Target, an ArsR family transcriptional regulator: MKLKDVEIVVMSDEEYREHLNQLFERVRRGEIHEPEPHKIMARTAEDIGMILTRERLRLLQIIREKRPESISELARILKRKEPNVHTDLTFLEGIGLLELKEGKDHVRKVPVVDYDALHITVPLTA

Starting design, an 82-residue minibinder: MTFEEFEKIIKDKEKVKKLSPDDLLVVYIFINIDLRRSGKINEEQFKYLKKHEKDIKEVVKTGKQTEKQREILINFVILVYQ

Computed backbone of the complex, before any changes:
Amino acid sequence: MKLKDVEIVVMSDEEYREHLNQLFERVRRGEIHEPEPHKIMARTAEDIGMILTRERLRLLQIIREKRPESISELARILKRKEPNVHTDLTFLEGIGLLELKEGKDHVRKVPVVDYDALHITVPLTA
Amino acid sequence: MTFEEFEKIIKDKEKVKKLSPDDLLVVYIFINIDLRRSGKINEEQFKYLKKHEKDIKEVVKTGKQTEKQREILINFVILVYQ
Repeated sequence: MKLKDVEIVVMSDEEYREHLNQLFERVRRGEIHEPEPHKIMARTAEDIGMILTRERLRLLQIIREKRPESISELARILKRKEPNVHTDLTFLEGIGLLELKEGKDHVRKVPVVDYDALHITVPLTA
Repeated sequence: MTFEEFEKIIKDKEKVKKLSPDDLLVVYIFINIDLRRSGKINEEQFKYLKKHEKDIKEVVKTGKQTEKQREILINFVILVYQ
């Protein structure tokens, strides 16, 4: 089953604080224990640029389009050094923008991007 | 514990170390979700969580903490807010 498209939303300081207050209450009440997939709530447009660098965005596109079967294959396609690719994969997995799944040999990790679009909302008014 | 109390507690490492087990778990779960949803989790923080993944999953599942598991959670909170 494919994941839904990823949503990235820039929030005003007031919206973000209210979001944090509501999140804290949900956690305190035991209603949520894990991050919900496919949603990133950035405080500023600059934060989006730090998350989605040119290289990270290209990496996501190549994984979706070429579906490499290993990190080594991905690095070769990207023409990037494998440690740098691994760093990007680790970060992107940590924020929920991709998965590293066990390959058929049960040794290699296979990067998976199972969505077709990133939706970025940047409000121009308060 | 309220969100306002949380904000004051995380500024003081000694207050973090004195949190009840239930409050510490709430603090951990909130921080983990916030870092991942905001995209602000860095590689050091992520590697720490992966290193201790088994212990952390057990604490979240059972709601109970060994002393080792308590130290793991405290050190993560300090790592985030140092």

The site included a target helix bearing L20, L23 and F24, the loop from I32 to E36, a strand containing M41, and a helical patch around T90 and G94. The binder's third helix ran along the first of these and the loop, with its first helix alongside and its fourth over the T90 patch. All structures and binding effects described here were computed rather than measured. Each round altered the parent sequence, meaning the best design up to that point.

## Round 1: E43→Q

Binder E43, in helix 4, had no steady contact with the target. The predicted effect of E43→Q on binding was favorable. The glutamine only brushed target T87 and T90, so the gain may have come from removing a negative charge near that patch. Q43 entered the parent sequence.

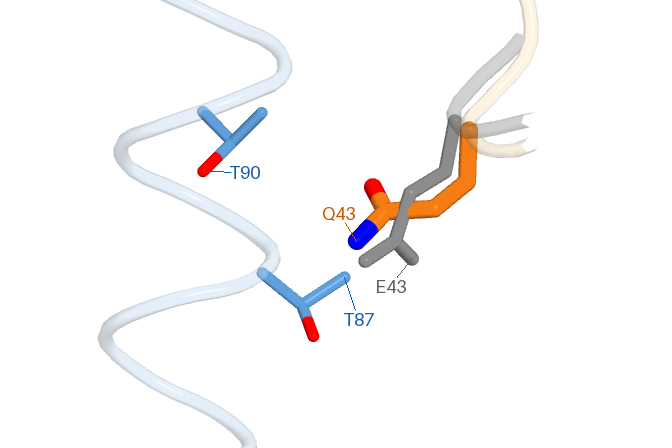
E43→Q beside target T87 and T90, with the old side chain gray, the new one orange and target residues blue. Here and below, any dashes link polar atoms that lie close in one sampled model; the text goes by what most predictions agree on, which may be fewer bonds.

## Round 2: I33→K

Binder I33, in helix 3, rested against target L23, I32, E34 and P35. For I33→K, the computed effect was strongly unfavorable. Lysine reached L23 and V27 but left the target loop, and binder I29 and R36 lost their contacts with target H33 and P35, respectively. A branched hydrophobic side chain probably held this loop in a way that a flexible, charged one could not.

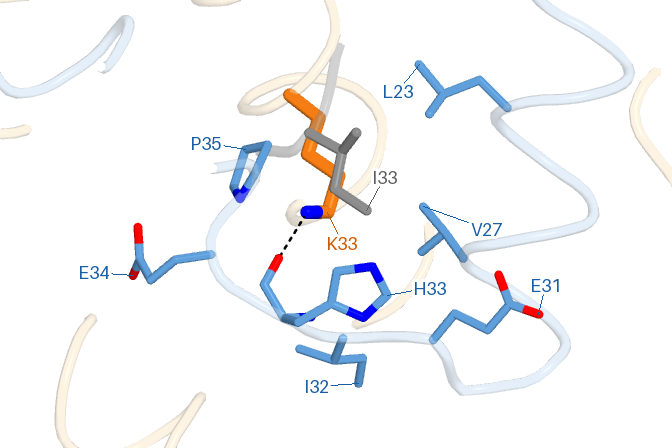
I33→K with target L23, V27 and the loop from E31 to P35.

## Round 3: R37→Q

Binder R37, in helix 3, touched target P35, hydrogen-bonded to the backbone of E36 and I95, and paired backbone to backbone with M41. Once R37→Q was introduced, the design became a tighter binder in the prediction. Glutamine kept the P35 and M41 contacts and gave up the other bonds, while binder I33 gained target H33. The arginine had lain near target R26 in the starting design, so relief of charge repulsion was a plausible cause. Q37 was carried forward.

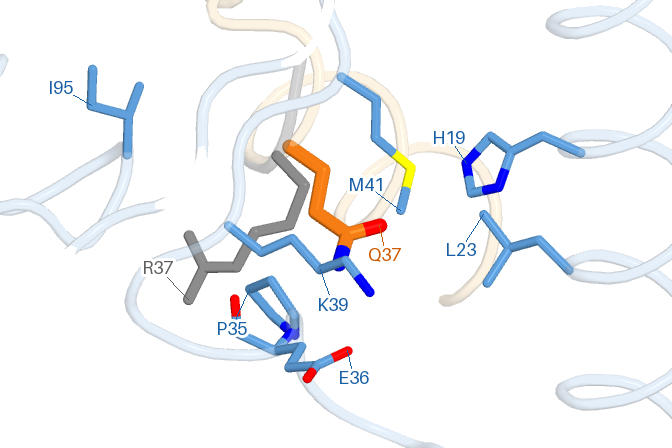
R37→Q among target H19, P35, E36, M41 and I95.

## Round 4: K47→E

Binder K47, in helix 4, made no lasting target contact. With K47→E, predicted binding stayed flat against the parent sequence. Glutamate found no partner either, which likely explained why a charge reversal was tolerated. K47 remained.

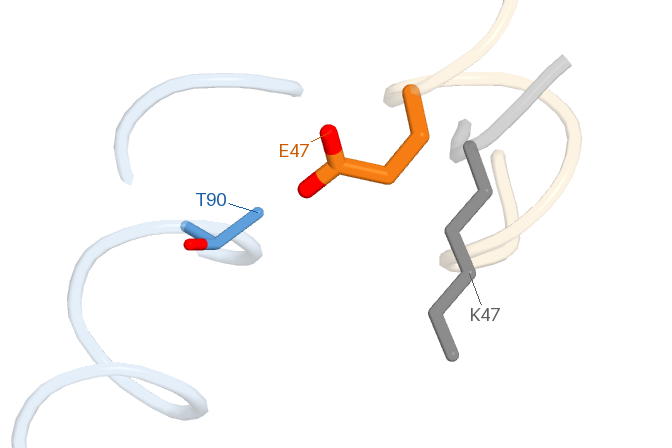
K47→E near target T90.

## Round 5: E7→Q

Binder E7, in helix 1, formed a salt bridge with target R17. The verdict on the E7→Q variant was an equivalent binder, as modelled. The bridge disappeared and nothing replaced it, suggesting that it contributed little, as is common for ion pairs exposed to water. E7 stayed.

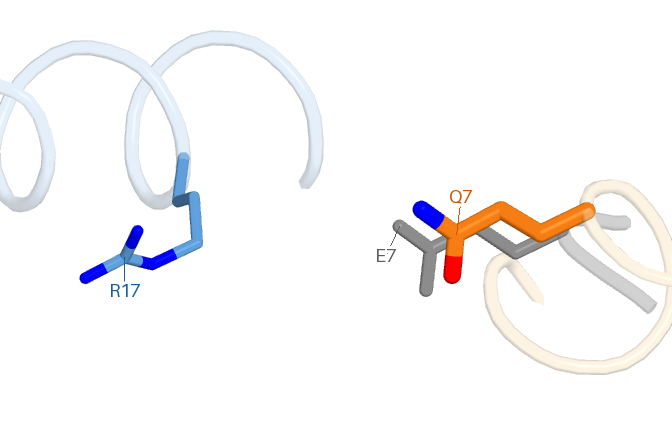
E7→Q opposite target R17.

## Round 6: F46→H

Binder F46, in helix 4, lay on target T90 and G94. The predicted effect of F46→H on binding was essentially nil. Histidine kept those contacts and added E93, which also formed a salt bridge with binder K50. Binder I41 gained target G94, while R36 stopped packing against it. These changes may have balanced out, and the substitution was not kept.

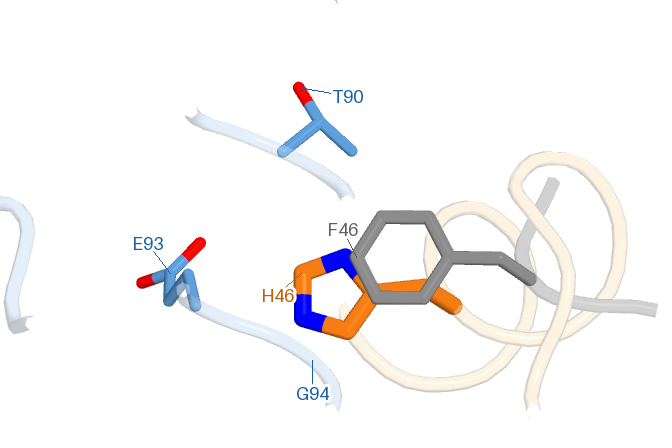
F46→H over target T90, E93 and G94.

## Round 7: F30→E

Binder F30, in helix 3, nestled against target L20, L23 and F24. The computed effect of F30→E was severely unfavorable for binding. No reliable bound arrangement emerged, so new contacts could not be assigned. Placing a carboxylate on this hydrophobic surface presumably sacrificed packing and imposed a large desolvation cost.

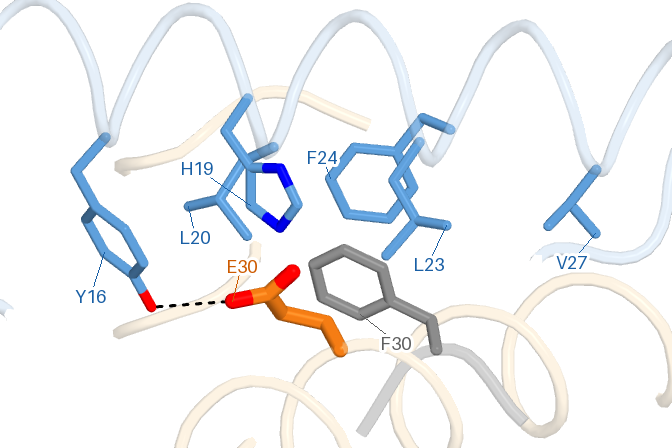
F30→E facing target L20, L23 and F24.

## Round 8: S38→Y

Binder S38, in helix 3, only grazed target Y16, I40, M41 and I51. Once it became tyrosine, the design was predicted to be a much weaker binder. The ring contacted target M11, Y16, H19 and M41 and hydrogen-bonded to H19, but binder R36 lost its bond to the backbone of target G94. The bulky side chain may have displaced the helix, a reminder that added contacts need not mean a better fit.

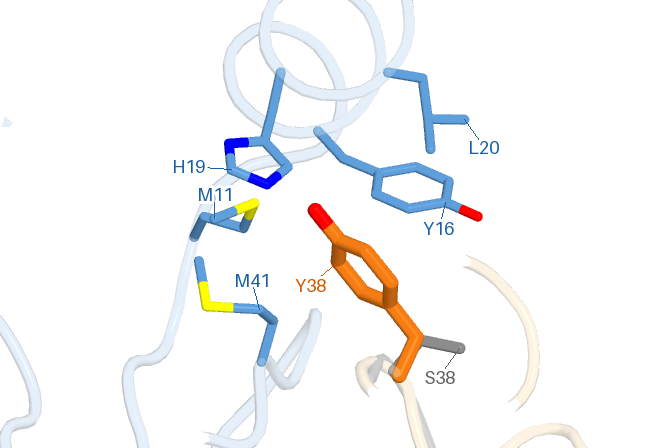
S38→Y among target M11, Y16, H19 and M41.

## Round 9: T2→H

Binder T2, in the N-terminal loop, lightly touched target F24. T2→H left modelled binding level with the parent sequence. Histidine hydrogen-bonded to target E25, while binder I33 and Q37 lost touch with target H33 and P35, respectively. A bond at this peripheral position was probably worth little, and T2 was retained.

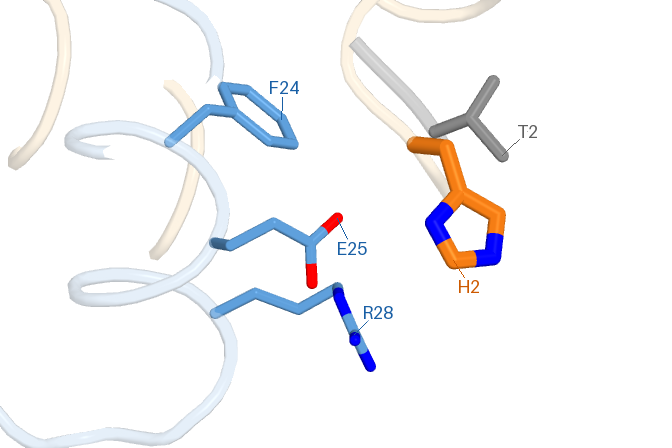
T2→H near target F24, E25 and R28.

## Round 10: V27→S, D34→A and F46→L

In helix 3, binder V27 had no steady target contact, while D34 hydrogen-bonded to target Y16 and leaned on L20. In helix 4, F46 covered target T90 and G94. The verdict on the combined variant was an improved binder, by prediction.

Binder S27 remained free of contacts, A34 skimmed target Y16, L20 and L23, and L46 rested on T90. Binder Q37 traded target P35 for a hydrogen bond to H19, and Q43 settled against target T87 and bonded to its backbone. Removing a charge beside L20, or shrinking side chains, may have let the binder seat better, but no substitution could be credited alone. All three joined the parent sequence.

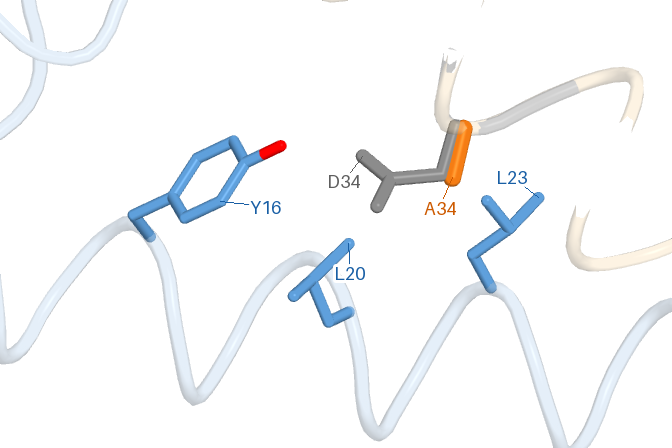
D34→A beside target Y16, L20 and L23.

## Round 11: R36→S

Binder R36, in helix 3, lay against target P35 and G94 and hydrogen-bonded to the G94 backbone. The predicted effect of R36→S was highly unfavorable. Serine preserved the P35 contact and the bond, although packing on G94 lapsed, as did the contact of binder I33 with target H33. Both had also vanished harmlessly in round 6, so the contacts did not explain so large a drop.

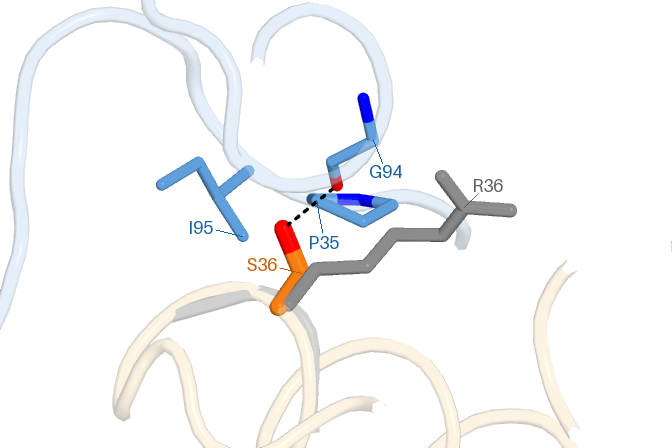
R36→S with target P35, G94 and I95.

## Round 12: V26→A

Binder V26, in helix 3, contacted target F24, V27 and R28. V26→A was computed to be neutral for binding. Alanine just reached target V27, but binder F30 now packed against that residue, perhaps compensating. The parent sequence kept V26.

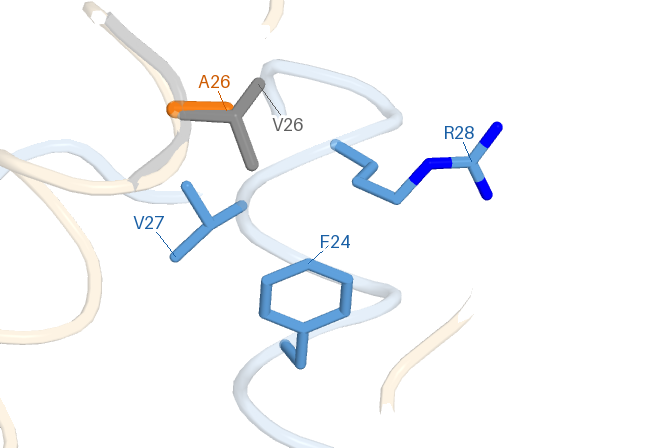
V26→A against target F24, V27 and R28.

## Round 13: F30→Y

Binder F30 still sat on target L20, L23 and F24. With F30→Y introduced, the design was expected to bind neither more tightly nor more weakly. Tyrosine maintained these contacts and added target V27. Taken with round 7, this suggested that the patch needed a large, mostly nonpolar side chain but could accept a hydroxyl. F30 stayed.

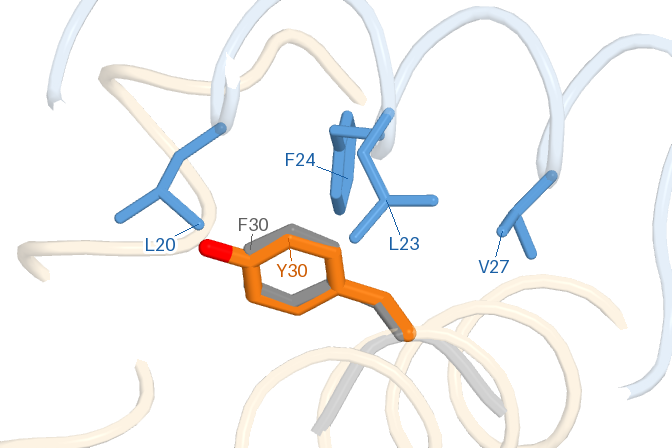
F30→Y on target L20, L23, F24 and V27.

## Round 14: F3→L

Binder F3, in helix 1, pressed on target L20, N21 and F24. After F3→L, predicted binding was about that of the parent sequence. Leucine covered the same residues and also R17, so hydrophobic bulk seemed sufficient here without an aromatic ring. The change was not adopted.

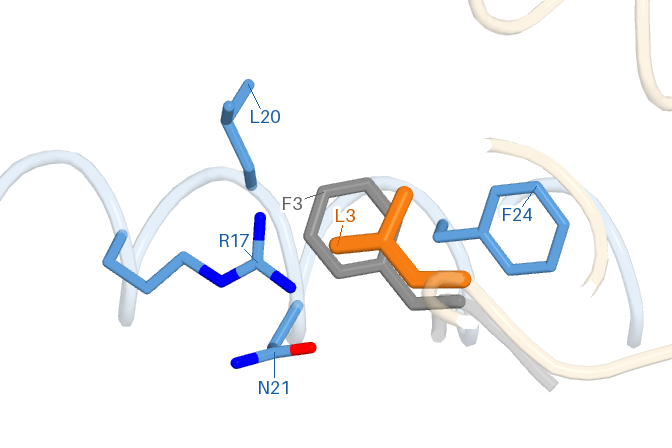
F3→L along target R17, L20, N21 and F24.

## Round 15: Q37→S

Binder Q37 hydrogen-bonded to target H19 and paired with the M41 backbone. The Q37→S variant was judged an equivalent binder in the modelling. Serine lost the H19 bond but kept the backbone pairing. This fit the idea that the gain in round 3 came from removing arginine rather than from anything special to glutamine. Q37 remained.

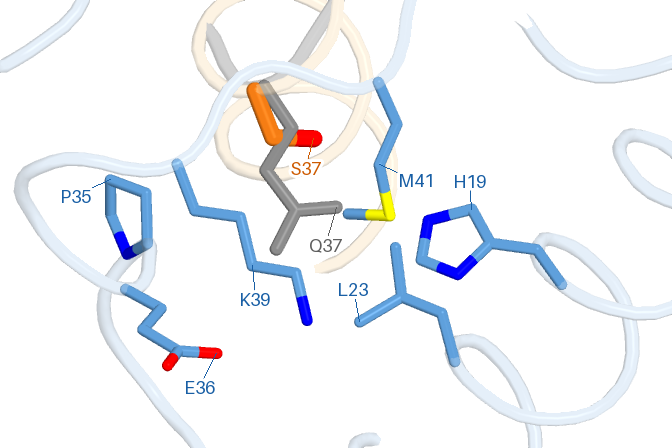
Q37→S near target H19, P35 and M41.

## Round 16: I41→E

Binder I41, in the loop after helix 3, made glancing contact with target F91 and I95. The predicted effect of I41→E on binding was sharply unfavorable. Glutamate only brushed target R56 and F91. Binder K40 lost its salt bridge to target D47, and Q43 its bond to target T87. A charge beside this nonpolar surface probably shifted the loop and its neighbors.

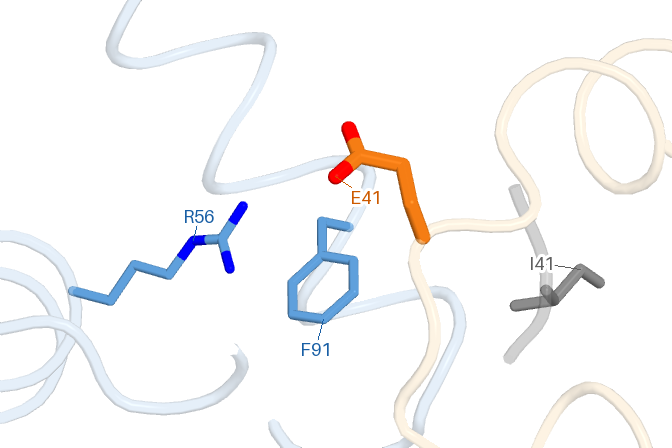
I41→E near target R56 and F91, with the old binder laid onto the new pose.

## Round 17: D22→E, A34→T and L46→F

In helix 3, binder D22 had no stable target contact and A34 lightly met target Y16, L20 and L23. In helix 4, L46 rested on target T90. Together, the substitutions were computed to be very unfavorable for binding.

Binder E22 still had no partner, T34 packed against target L20, and F46 covered T90 and G94, while Q43 came away from T87. Larger side chains may have undone the seating reached in round 10. The cause could not be isolated, particularly as earlier parent sequences had accommodated F46.

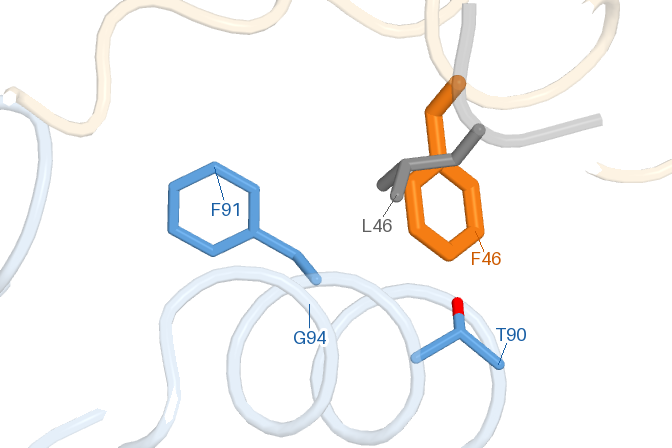
L46→F over target T90, F91 and G94.

## Round 18: L46→E

Binder L46 again started in contact with target T90. Once L46→E was introduced, the design became a far weaker binder in the prediction. Glutamate scarcely reached T90 and G94, and binder Q43 lost its hold on target T87. Since phenylalanine, histidine and leucine had all packed here, the negative charge was the likely problem.

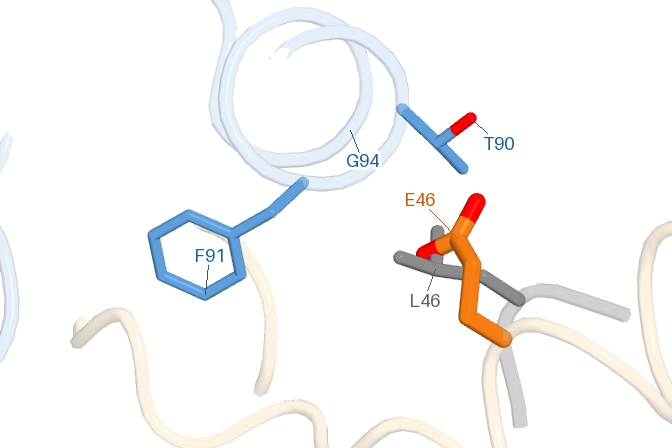
L46→E near target T90, F91 and G94.

## The final design

The best design was the parent sequence established in round 10: MTFEEFEKIIKDKEKVKKLSPDDLLVSYIFINIALRQSGKINQEQLKYLKKHEKDIKEVVKTGKQTEKQREILINFVILVYQ

It carried V27→S, D34→A, R37→Q, E43→Q and F46→L. Its predicted binding was far better than that of the starting design, and its interface was modelled with confidence.

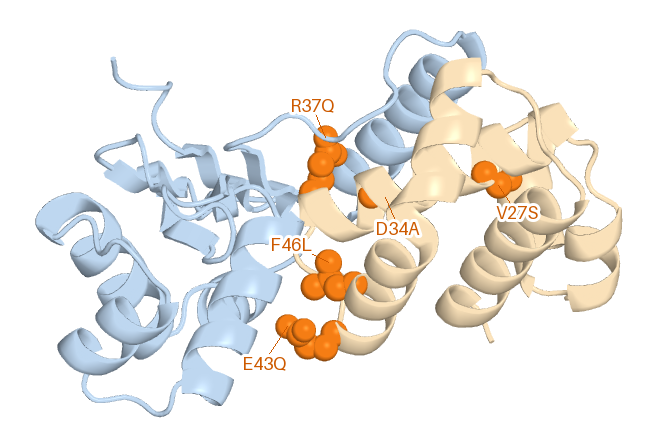
The whole final complex, with the target pale blue, the binder pale orange and side chains differing from the start as orange spheres.

## What this target wants

The predictions favored a hydrophobic center, with phenylalanine or tyrosine at binder position 30 on target L20, L23 and F24, and isoleucine at 33 against the target loop. They also favored arginine at 36, a neutral residue at 37 with its backbone paired to target M41, and a small side chain at 38. Toward the target's T87 to I95 patch, they preferred isoleucine at binder 41, glutamine at 43 and an uncharged packing residue at 46. Alanine at 34 belonged to the best design but was never tested alone.

Binder positions 2, 3, 7, 26 and 47 tolerated the substitutions tried. The changes to avoid, according to the predictions, were glutamate at 30, 41, 43 or 46, lysine at 33, arginine at 37, shortening R36 to serine, and tyrosine's bulk at 38.